User: The target is a YdhG-like domain-containing protein from Micrococcales.

Target sequence: MAPRFASVDDYIASYPEETRTQLAGVRRAIREAAPHAAEKISYGMATFTVDGKPLIYYAGWKNHVGLYPVPTGDRTFERAIAPYRRAKDTVRFPISRPVPLELIGQITELCLQRRAAAADQSE

Starting binder sequence: GKELSEEELMEAFLEKFFKKHGVDVEKLFIPDASDEDVEFVEEALKTYFSLKENKDNLLDYINQ

Modelled complex:
């Protein structure tokens, strides 16, 4: 099924300036933490992939940027993420404030660690 | 082939989920989506990630 947007650049550009700024922040933080990940649009969402498999999806909404999935981390991580967690795998960042770049990097590192742990168990 | 990639499985799940709930897929992933539509998309994603933990459960859902 063809995506609505040809690229993540086009996807982000379709948003109003305030949302566009926060989407760009999310994108930058993930890219910095996963510098070898590729980017694409998957089912209407911006997506980072590693080894051809989705690592993180993110989407702009009216009042927030959503990030999916966000695995459960240790106590320190969960304390930091608690203000943004809306469900087991769902995190929302309000667009009215700068997205927390360092925390988004930590989320990305956790996703990479979980990907690596799952691969080891499948061997 | 007959095996679906992870991306194809997600697409199959979302198509089934949205059809079951009578939701217009083409209007969900847009900048001006309503709060109700956002909650619905995030519920679909929550369900997907939960089922994905056991691929047989995901395939069972898709094949209903």
């Amino acid at each position: 099924m063809a995506p609505r947007f040809a690229s993540v650049d086009d996807y982000i550009a379709s948003y109003p300036e305030e949302t566009r700024t926060q989407l760009a922040g999310v994108r930058r933080a993930i890219r910095e933490a996963a510098p070898h990940a590729a980017e694409k649009i998957s089912y209407g969402m911006a997506t980072f992939t590693v080894d051809g498999k989705p690592l993180i999806y993110y989407a702009g909404w009216k009042n927030h940027v959503g990030l999916y999935p966000v695995p459960t981390g240790d106590r320190t991580f969960e304390r930091a993420i608690a203000p943004y967690r809306r469900a087991k795998d769902t995190v929302r960042f309000p667009i009215s404030r700068p997205v927390p770049l360092e925390l988004i990097g930590q989320i990305t590192e956790l996703c990479l660690q979980r990907r690596a742990a799952a691969a080891d168990q499948s061997e | 082939g007959k095996e679906l990639s992870e991306e194809e499985l997600m697409e199959a799940f979302l198509e089934k989920f949205f059809k079951k709930h009578g939701v217009d897929v083409e209007k969900l992933f847009i900048p001006d989506a309503s709060d109700e539509d956002v909650e619905f998309v995030e519920e679909a994603l929550k369900t997907y990630f939960s089922l994905k933990e056991n691929k047989d459960n995901l395939l069972d859902y898709i094949n209903q």

Every structure and outcome here is predicted, and none rests on a binding measurement.

The first trial makes the binder replacements E15I and V38N. What happens?

Model: E15 only grazes target M1 and Y43, while V38 rests on target W61. Predicted affinity falls, so the starting binder remains the current lead. I15 finds no stable partner, and N38 stays against W61, where a polar amide probably suits the aromatic ring less well than valine.

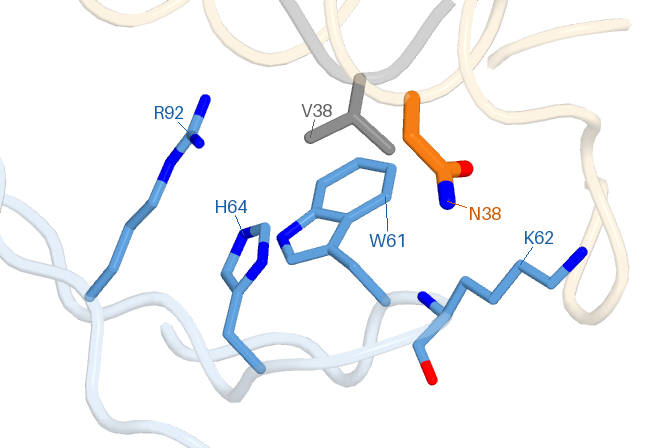
V38N near target W61 and H64, with the old side chain gray, the new one orange and target residues blue. Here and below, any dashes link polar atoms that lie close in one sampled model; the text follows the consensus of the predictions, so the two can differ.

User: What about E11F with E42Q?

Model: E11 lies against target Y43. E42 hydrogen-bonds to target H64 and Y68, touches T90 and forms a salt bridge with R92. The variant underperforms badly in silico, and cannot be placed reliably on the target. Losing the charge that pairs with R92 is a plausible cause, though F11 may contribute.

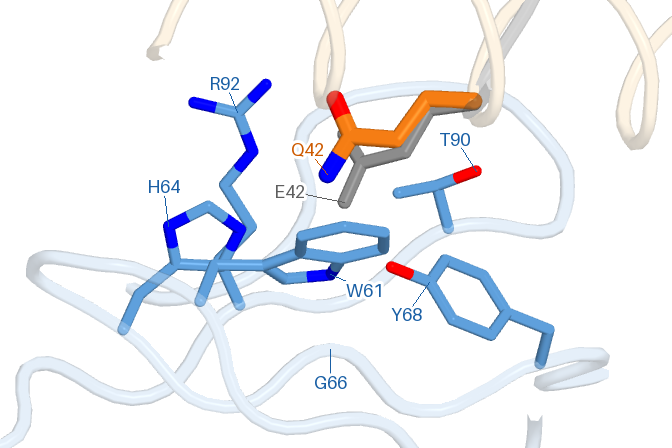
E42Q, overlaid on the earlier design's pose, among target H64, Y68, T90 and R92.

User: And E6I with F29A?

Model: E6 touches target P54, and the loop residue F29 covers target Y43, G44 and M45. Predicted affinity decreases sharply. I6 merely brushes target K53. A29 keeps G44 and hydrogen-bonds through its backbone to target Y15, but gives up Y43 and M45, probably leaving hydrophobic surface uncovered.

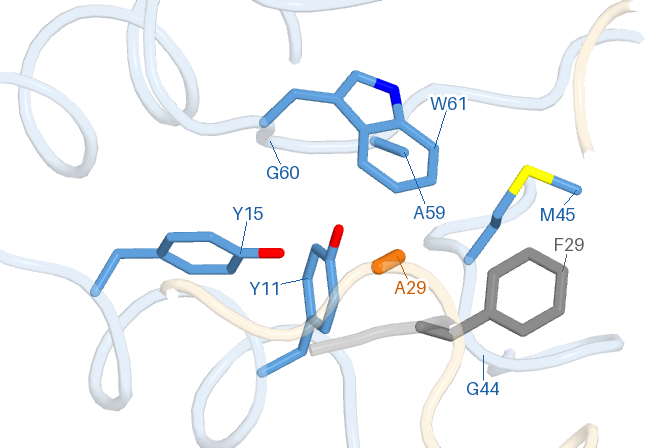
F29A beside target Y15, G44, M45 and W61.

User: How do M10F and V23A fare?

Model: M10, in the first helix, contacts target Y57, while V23 in the loop has no lasting target contact. Predicted affinity rises, and both replacements enter the current lead. F10 reaches target M45 as well as Y57, and A23 remains unengaged. The ring likely fills this hydrophobic site better, although the trial does not isolate it.

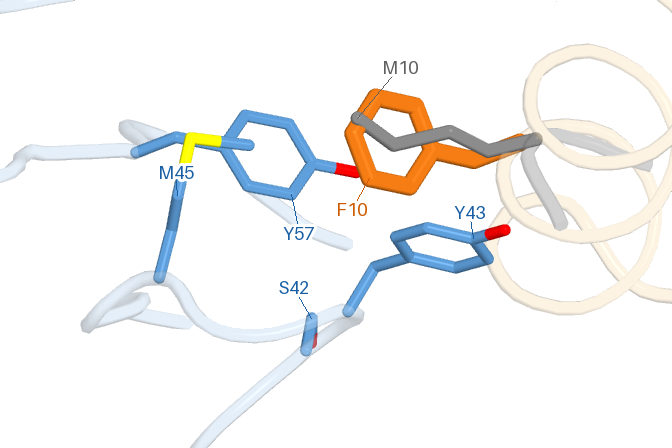
M10F with target S42, Y43, M45 and Y57.

User: What do E26D and L28H do?

Model: Both sit in the binder's loop, where E26 has no steady target partner and L28 skims target W61. The pair is predicted to impair binding. D26 and H28 behave much like their predecessors, and binder E15 gains a contact with target M1, so the contacts do not explain the loss.

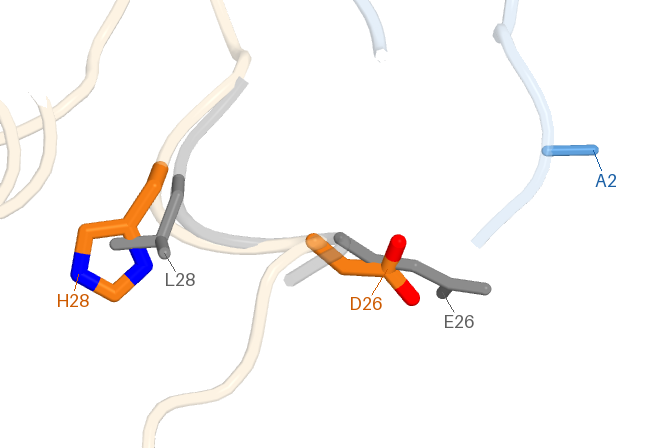
L28H and E26D, shown with target A2.

User: Suppose the replacements are E15K and E53Y?

Model: E15 lightly touches target Y43, and E53, in the second helix, forms a salt bridge with target K88. Predicted affinity falls steeply. K15 settles against target M1, while Y53 holds no stable contact. The lost bridge or the charge reversal at binder position 15 could be responsible.

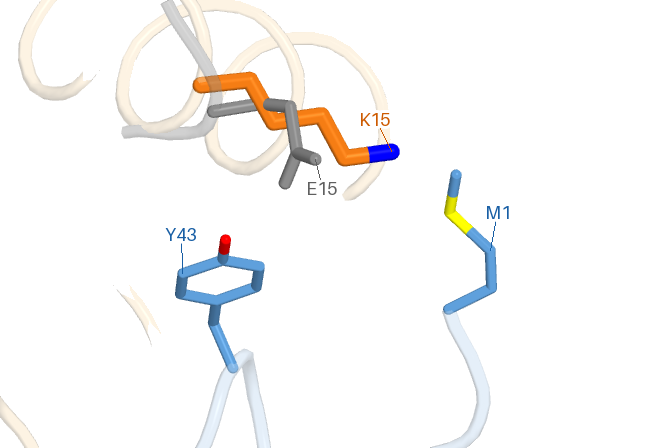
E15K next to target M1 and Y43.

User: What comes of E7D with I30V?

Model: E7, in the first helix, has a salt bridge to target K40 and a hydrogen bond to S42. I30 just reaches target W61. This pair outperforms the current lead in silico and is carried forward. D7 keeps both bonds and touches target P54, while V30 stays marginal. Binder F10 adds contacts with target S42 and Y43, and binder E11 bonds to the Y43 backbone, though binder E39 loses a salt bridge to target R86. The shorter acid may let the helix sit closer.

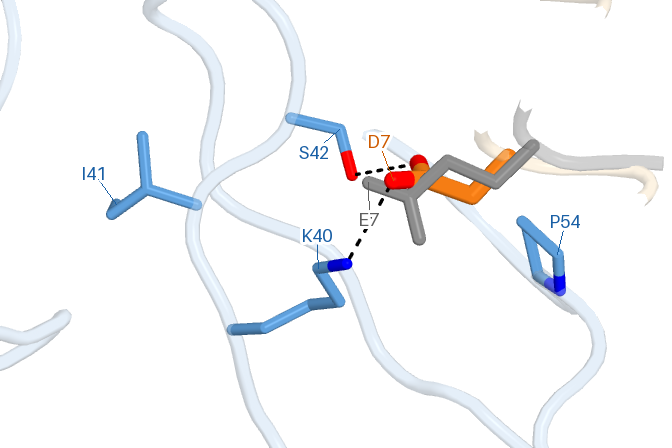
E7D among target K40, S42 and P54.

User: And E15D together with K46E?

Model: E15 grazes target M1 and Y43, and K46, in the second helix, has no consistent target contact. Predicted affinity increases, so the current lead takes both. D15 lies against Y43 and hydrogen-bonds to it and to the M1 backbone. E46 nestles against target A87, K88 and D89, bonding to the backbone of D89 and T90 and to the T90 side chain. The new bonds seem to outweigh the nearby negative charge of D89 and some contacts lost by binder E11 and F29. Either replacement could account for the gain.

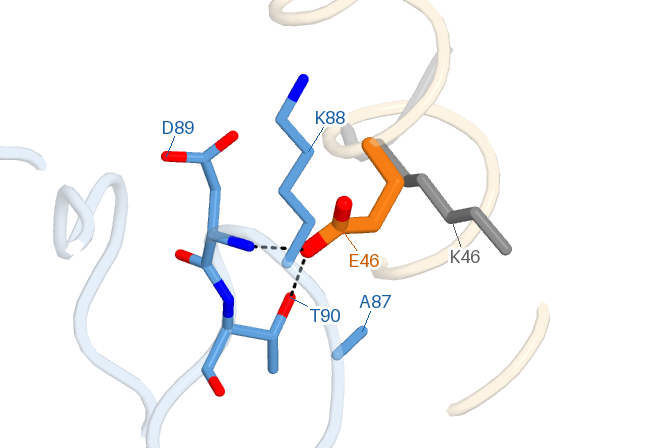
K46E beside target A87, K88, D89 and T90.

User: What is the effect of F10Y and D15W?

Model: F10 contacts target S42, Y43, M45 and Y57, and D15 bonds to target M1 and Y43. The variant underperforms in silico. Y10 loses M45, and W15 hardly meets Y43, with both hydrogen bonds gone. Extra bulk appears to be a poor substitute for those interactions.

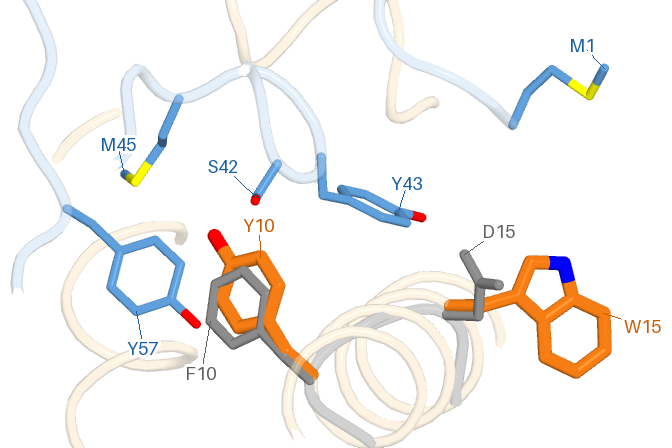
F10Y and D15W with target M1, Y43, M45 and Y57.

User: How about F10M with F18H?

Model: F10 sits among target S42, Y43, M45 and Y57, and F18 also leans on Y43. There is a large fall in predicted affinity. M10 retains only Y43 and Y57, H18 disengages, and binder D15 loses its bond to Y43. Together the replacements probably loosen the hydrophobic cluster around that tyrosine.

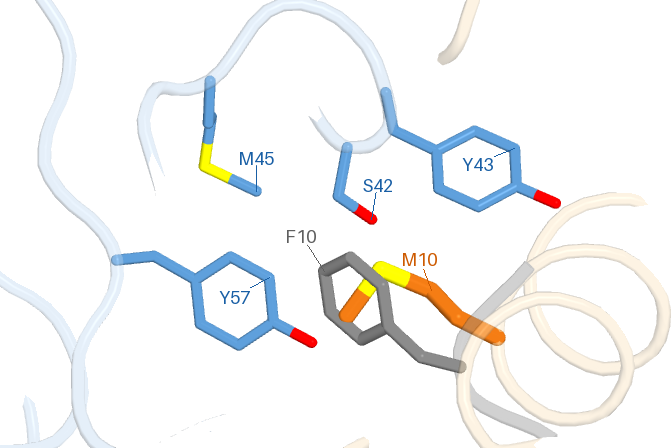
F10M amid target S42, Y43, M45 and Y57.

User: What happens with F29M and F49N?

Model: F29 now touches target M1, Y43 and M45, and its backbone bonds to R4. F49, in the second helix, lies against target Y57, Y68, P69 and D89. Predicted affinity decreases. M29 keeps R4 and M45 but trades M1 and Y43 for target W61, while N49 keeps only P69. Lost aromatic packing at either site is a likely reason.

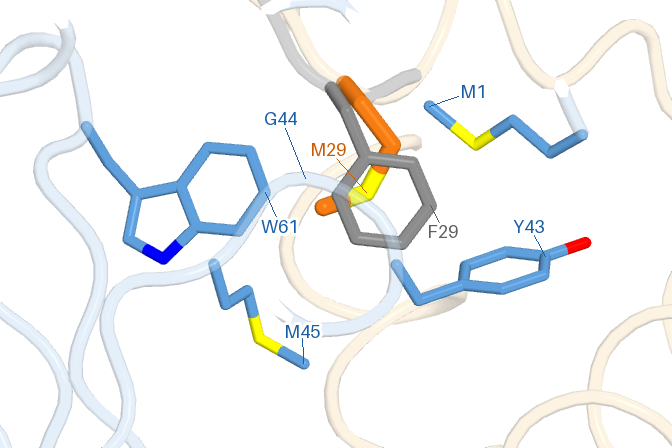
F29M near target M1, Y43, M45 and W61.

User: And E26M with F49K?

Model: In the current lead, the E26 backbone bonds to target R4, and F49 fills the site lined by target Y57, Y68, P69 and D89. These replacements are predicted to impair binding severely. M26 shifts to target P3. K49 forms a salt bridge with D89 but abandons the other residues, and binder E42 and E46 lose hydrogen bonds to target Y68 and T90, respectively. A charge pair apparently cannot stand in for the ring.

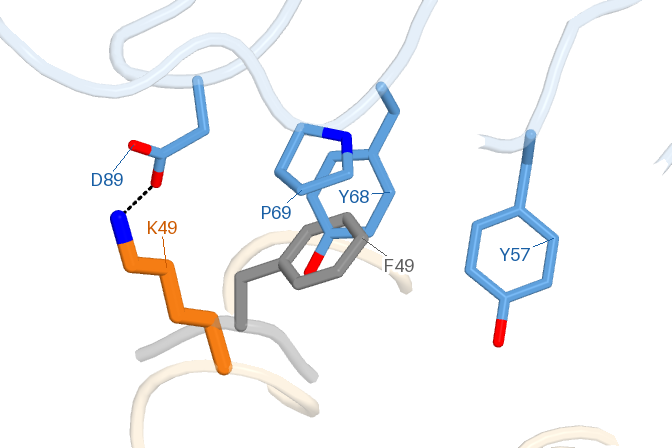
F49K facing target Y57, Y68, P69 and D89.

User: What do the predictions say about L28Y and F29Y?

Model: L28 brushes target W61, while the F29 ring meets target M1, Y43 and M45. Predicted affinity falls. Y28 remains peripheral. Y29 keeps Y43 and its backbone bond to target R4, and picks up G44, but loses M1 and M45. The added hydroxyl may steer the ring away from these methionines.

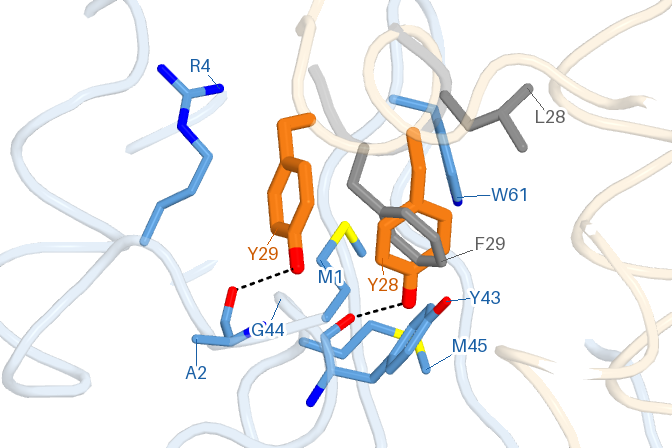
F29Y and L28Y with target M1, R4, Y43, M45 and W61.

User: How does E26S with E53R compare?

Model: E26 has its backbone bond to target R4, and E53 pairs with target K88. Predicted affinity is about unchanged, and the current lead stays. S26 only skims target M1. R53 sits against the like-charged K88 but forms a salt bridge with neighboring D89, so one charge pair may compensate for the other.

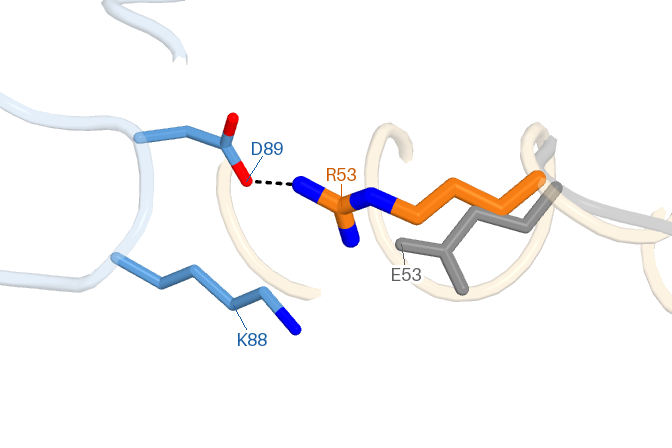
E53R beside target K88 and D89.

User: What about V25F and V38I?

Model: V25, in the loop, touches target M1, and V38, in the second helix, touches target W61. In silico, the pair underperforms. F25 extends to target Y43 and G44 while keeping M1, and I38 stays on W61. The contacts offer no clear explanation, though the larger side chains might fit awkwardly.

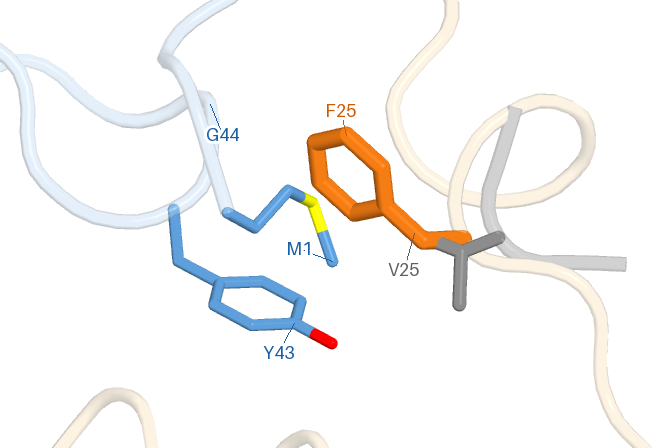
V25F near target M1, Y43 and G44.

User: And D7Y with L14V?

Model: D7 bonds to target K40 and S42, and L14 rests on target Y43. Predicted affinity decreases greatly. Y7 lies across K40, S42 and P54 and bonds to the target's I41 backbone, but the earlier polar links disappear. V14 still meets Y43, whereas binder F18 no longer does. A bulkier residue at one site and a smaller one at the other may shift the first helix.

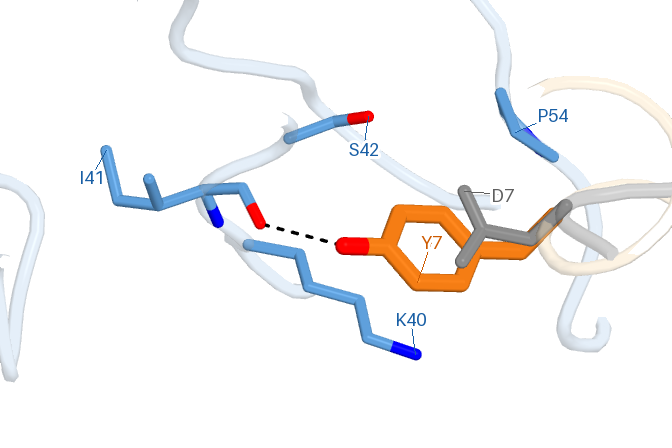
D7Y among target K40, I41, S42 and P54.

User: What follows from E26S and L59E?

Model: E26 bonds through its backbone to target R4, and L59, in the third helix, makes no sustained target contact. Predicted affinity holds roughly level, and neither replacement is kept. S26 grazes target M1 and E59 finds no partner, which suggests that neither original side chain matters much to the interface.

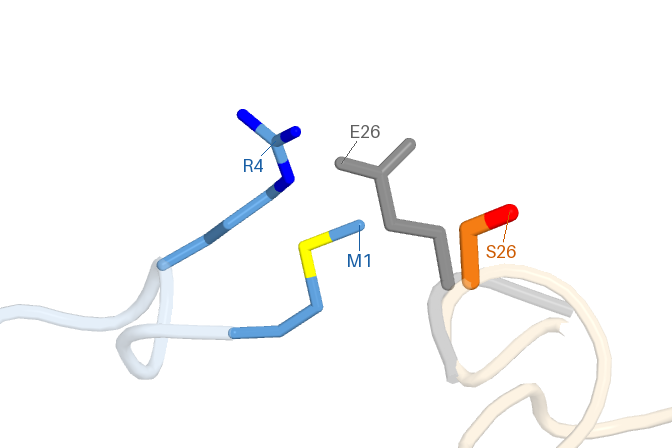
E26S with target M1 and R4.

User: How do D7E and F18Y perform?

Model: D7 links to target K40 and S42, and F18 contacts target Y43. The combination is predicted to impair binding. Both new residues keep those partners, but binder F10 loses touch with S42. This fits a preference for aspartate over glutamate at binder position 7, although the Y18 hydroxyl could also carry a cost.

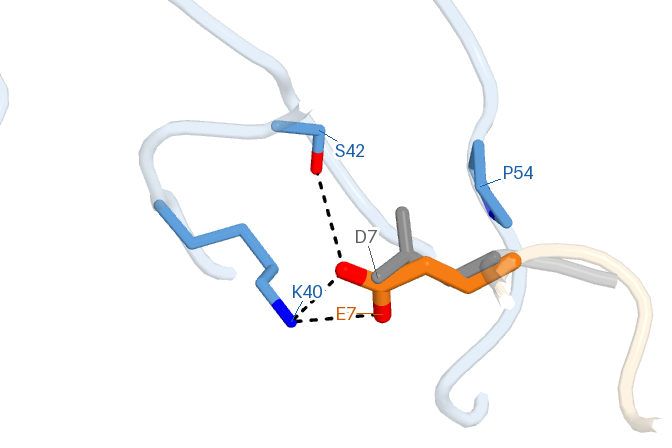
D7E next to target K40, S42 and P54.

User: What about E6W with D7Q?

Model: E6 touches target P54, and D7 has its salt bridge to target K40 and hydrogen bond to S42. The variant performs about equally in silico, so the current lead stands. W6 lies against target K53, Q7 hydrogen-bonds to K40, and binder F10 again loses S42. The salt bridge seems dispensable here, perhaps because the new contacts offset it.

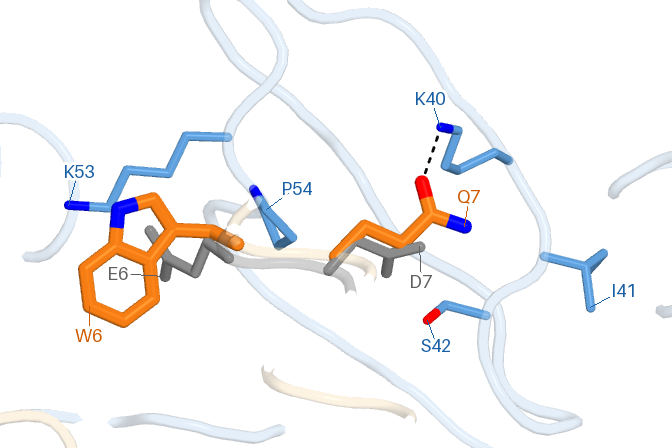
D7Q and E6W with target K40, S42, K53 and P54.

User: Which design comes out best overall?

Model: It is the current lead, carrying E7D, M10F, E15D, V23A, I30V and K46E. Its predicted affinity is far above that of the starting binder, and its interface is modelled with confidence.

Final binder sequence: GKELSEDELFEAFLDKFFKKHGADVEKLFVPDASDEDVEFVEEALETYFSLKENKDNLLDYINQ

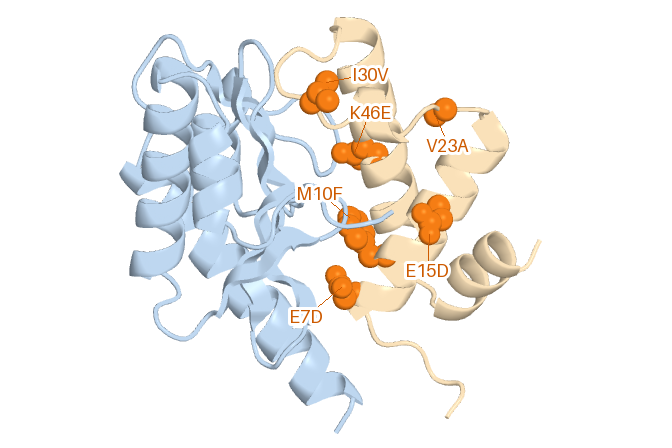
The whole final complex, with the target pale blue, the binder pale orange and side chains that differ from the start as orange spheres.

User: What does this target want from a binder?

Model: Because the replacements come in pairs, preferences at single positions are inferences. The predictions favor phenylalanine at binder positions 10, 18 and 29, which join L14 around target Y43, and at position 49, against target Y57, Y68 and P69. Binder A33, V38 and V41 supply small hydrophobic groups for target W61, and binder L45 covers target M45 and Y68.

Around this core, they favor acids that can reach particular partners: binder D7 for target K40 and S42, binder D15 for target M1 and Y43, binder E42 for target H64, Y68 and R92, and binder E46 for the target loop from A87 to T90. There is some freedom, with the binder tolerating S26, R53, E59 and the W6 and Q7 pair.

The predictions argue against exchanging the core phenylalanines for smaller, polar or charged residues, or even for tyrosine. They also disfavor the variants that remove the charge at binder position 42, put tyrosine at 7 or 53, place large side chains at 15, or replace the valines at 25 and 38.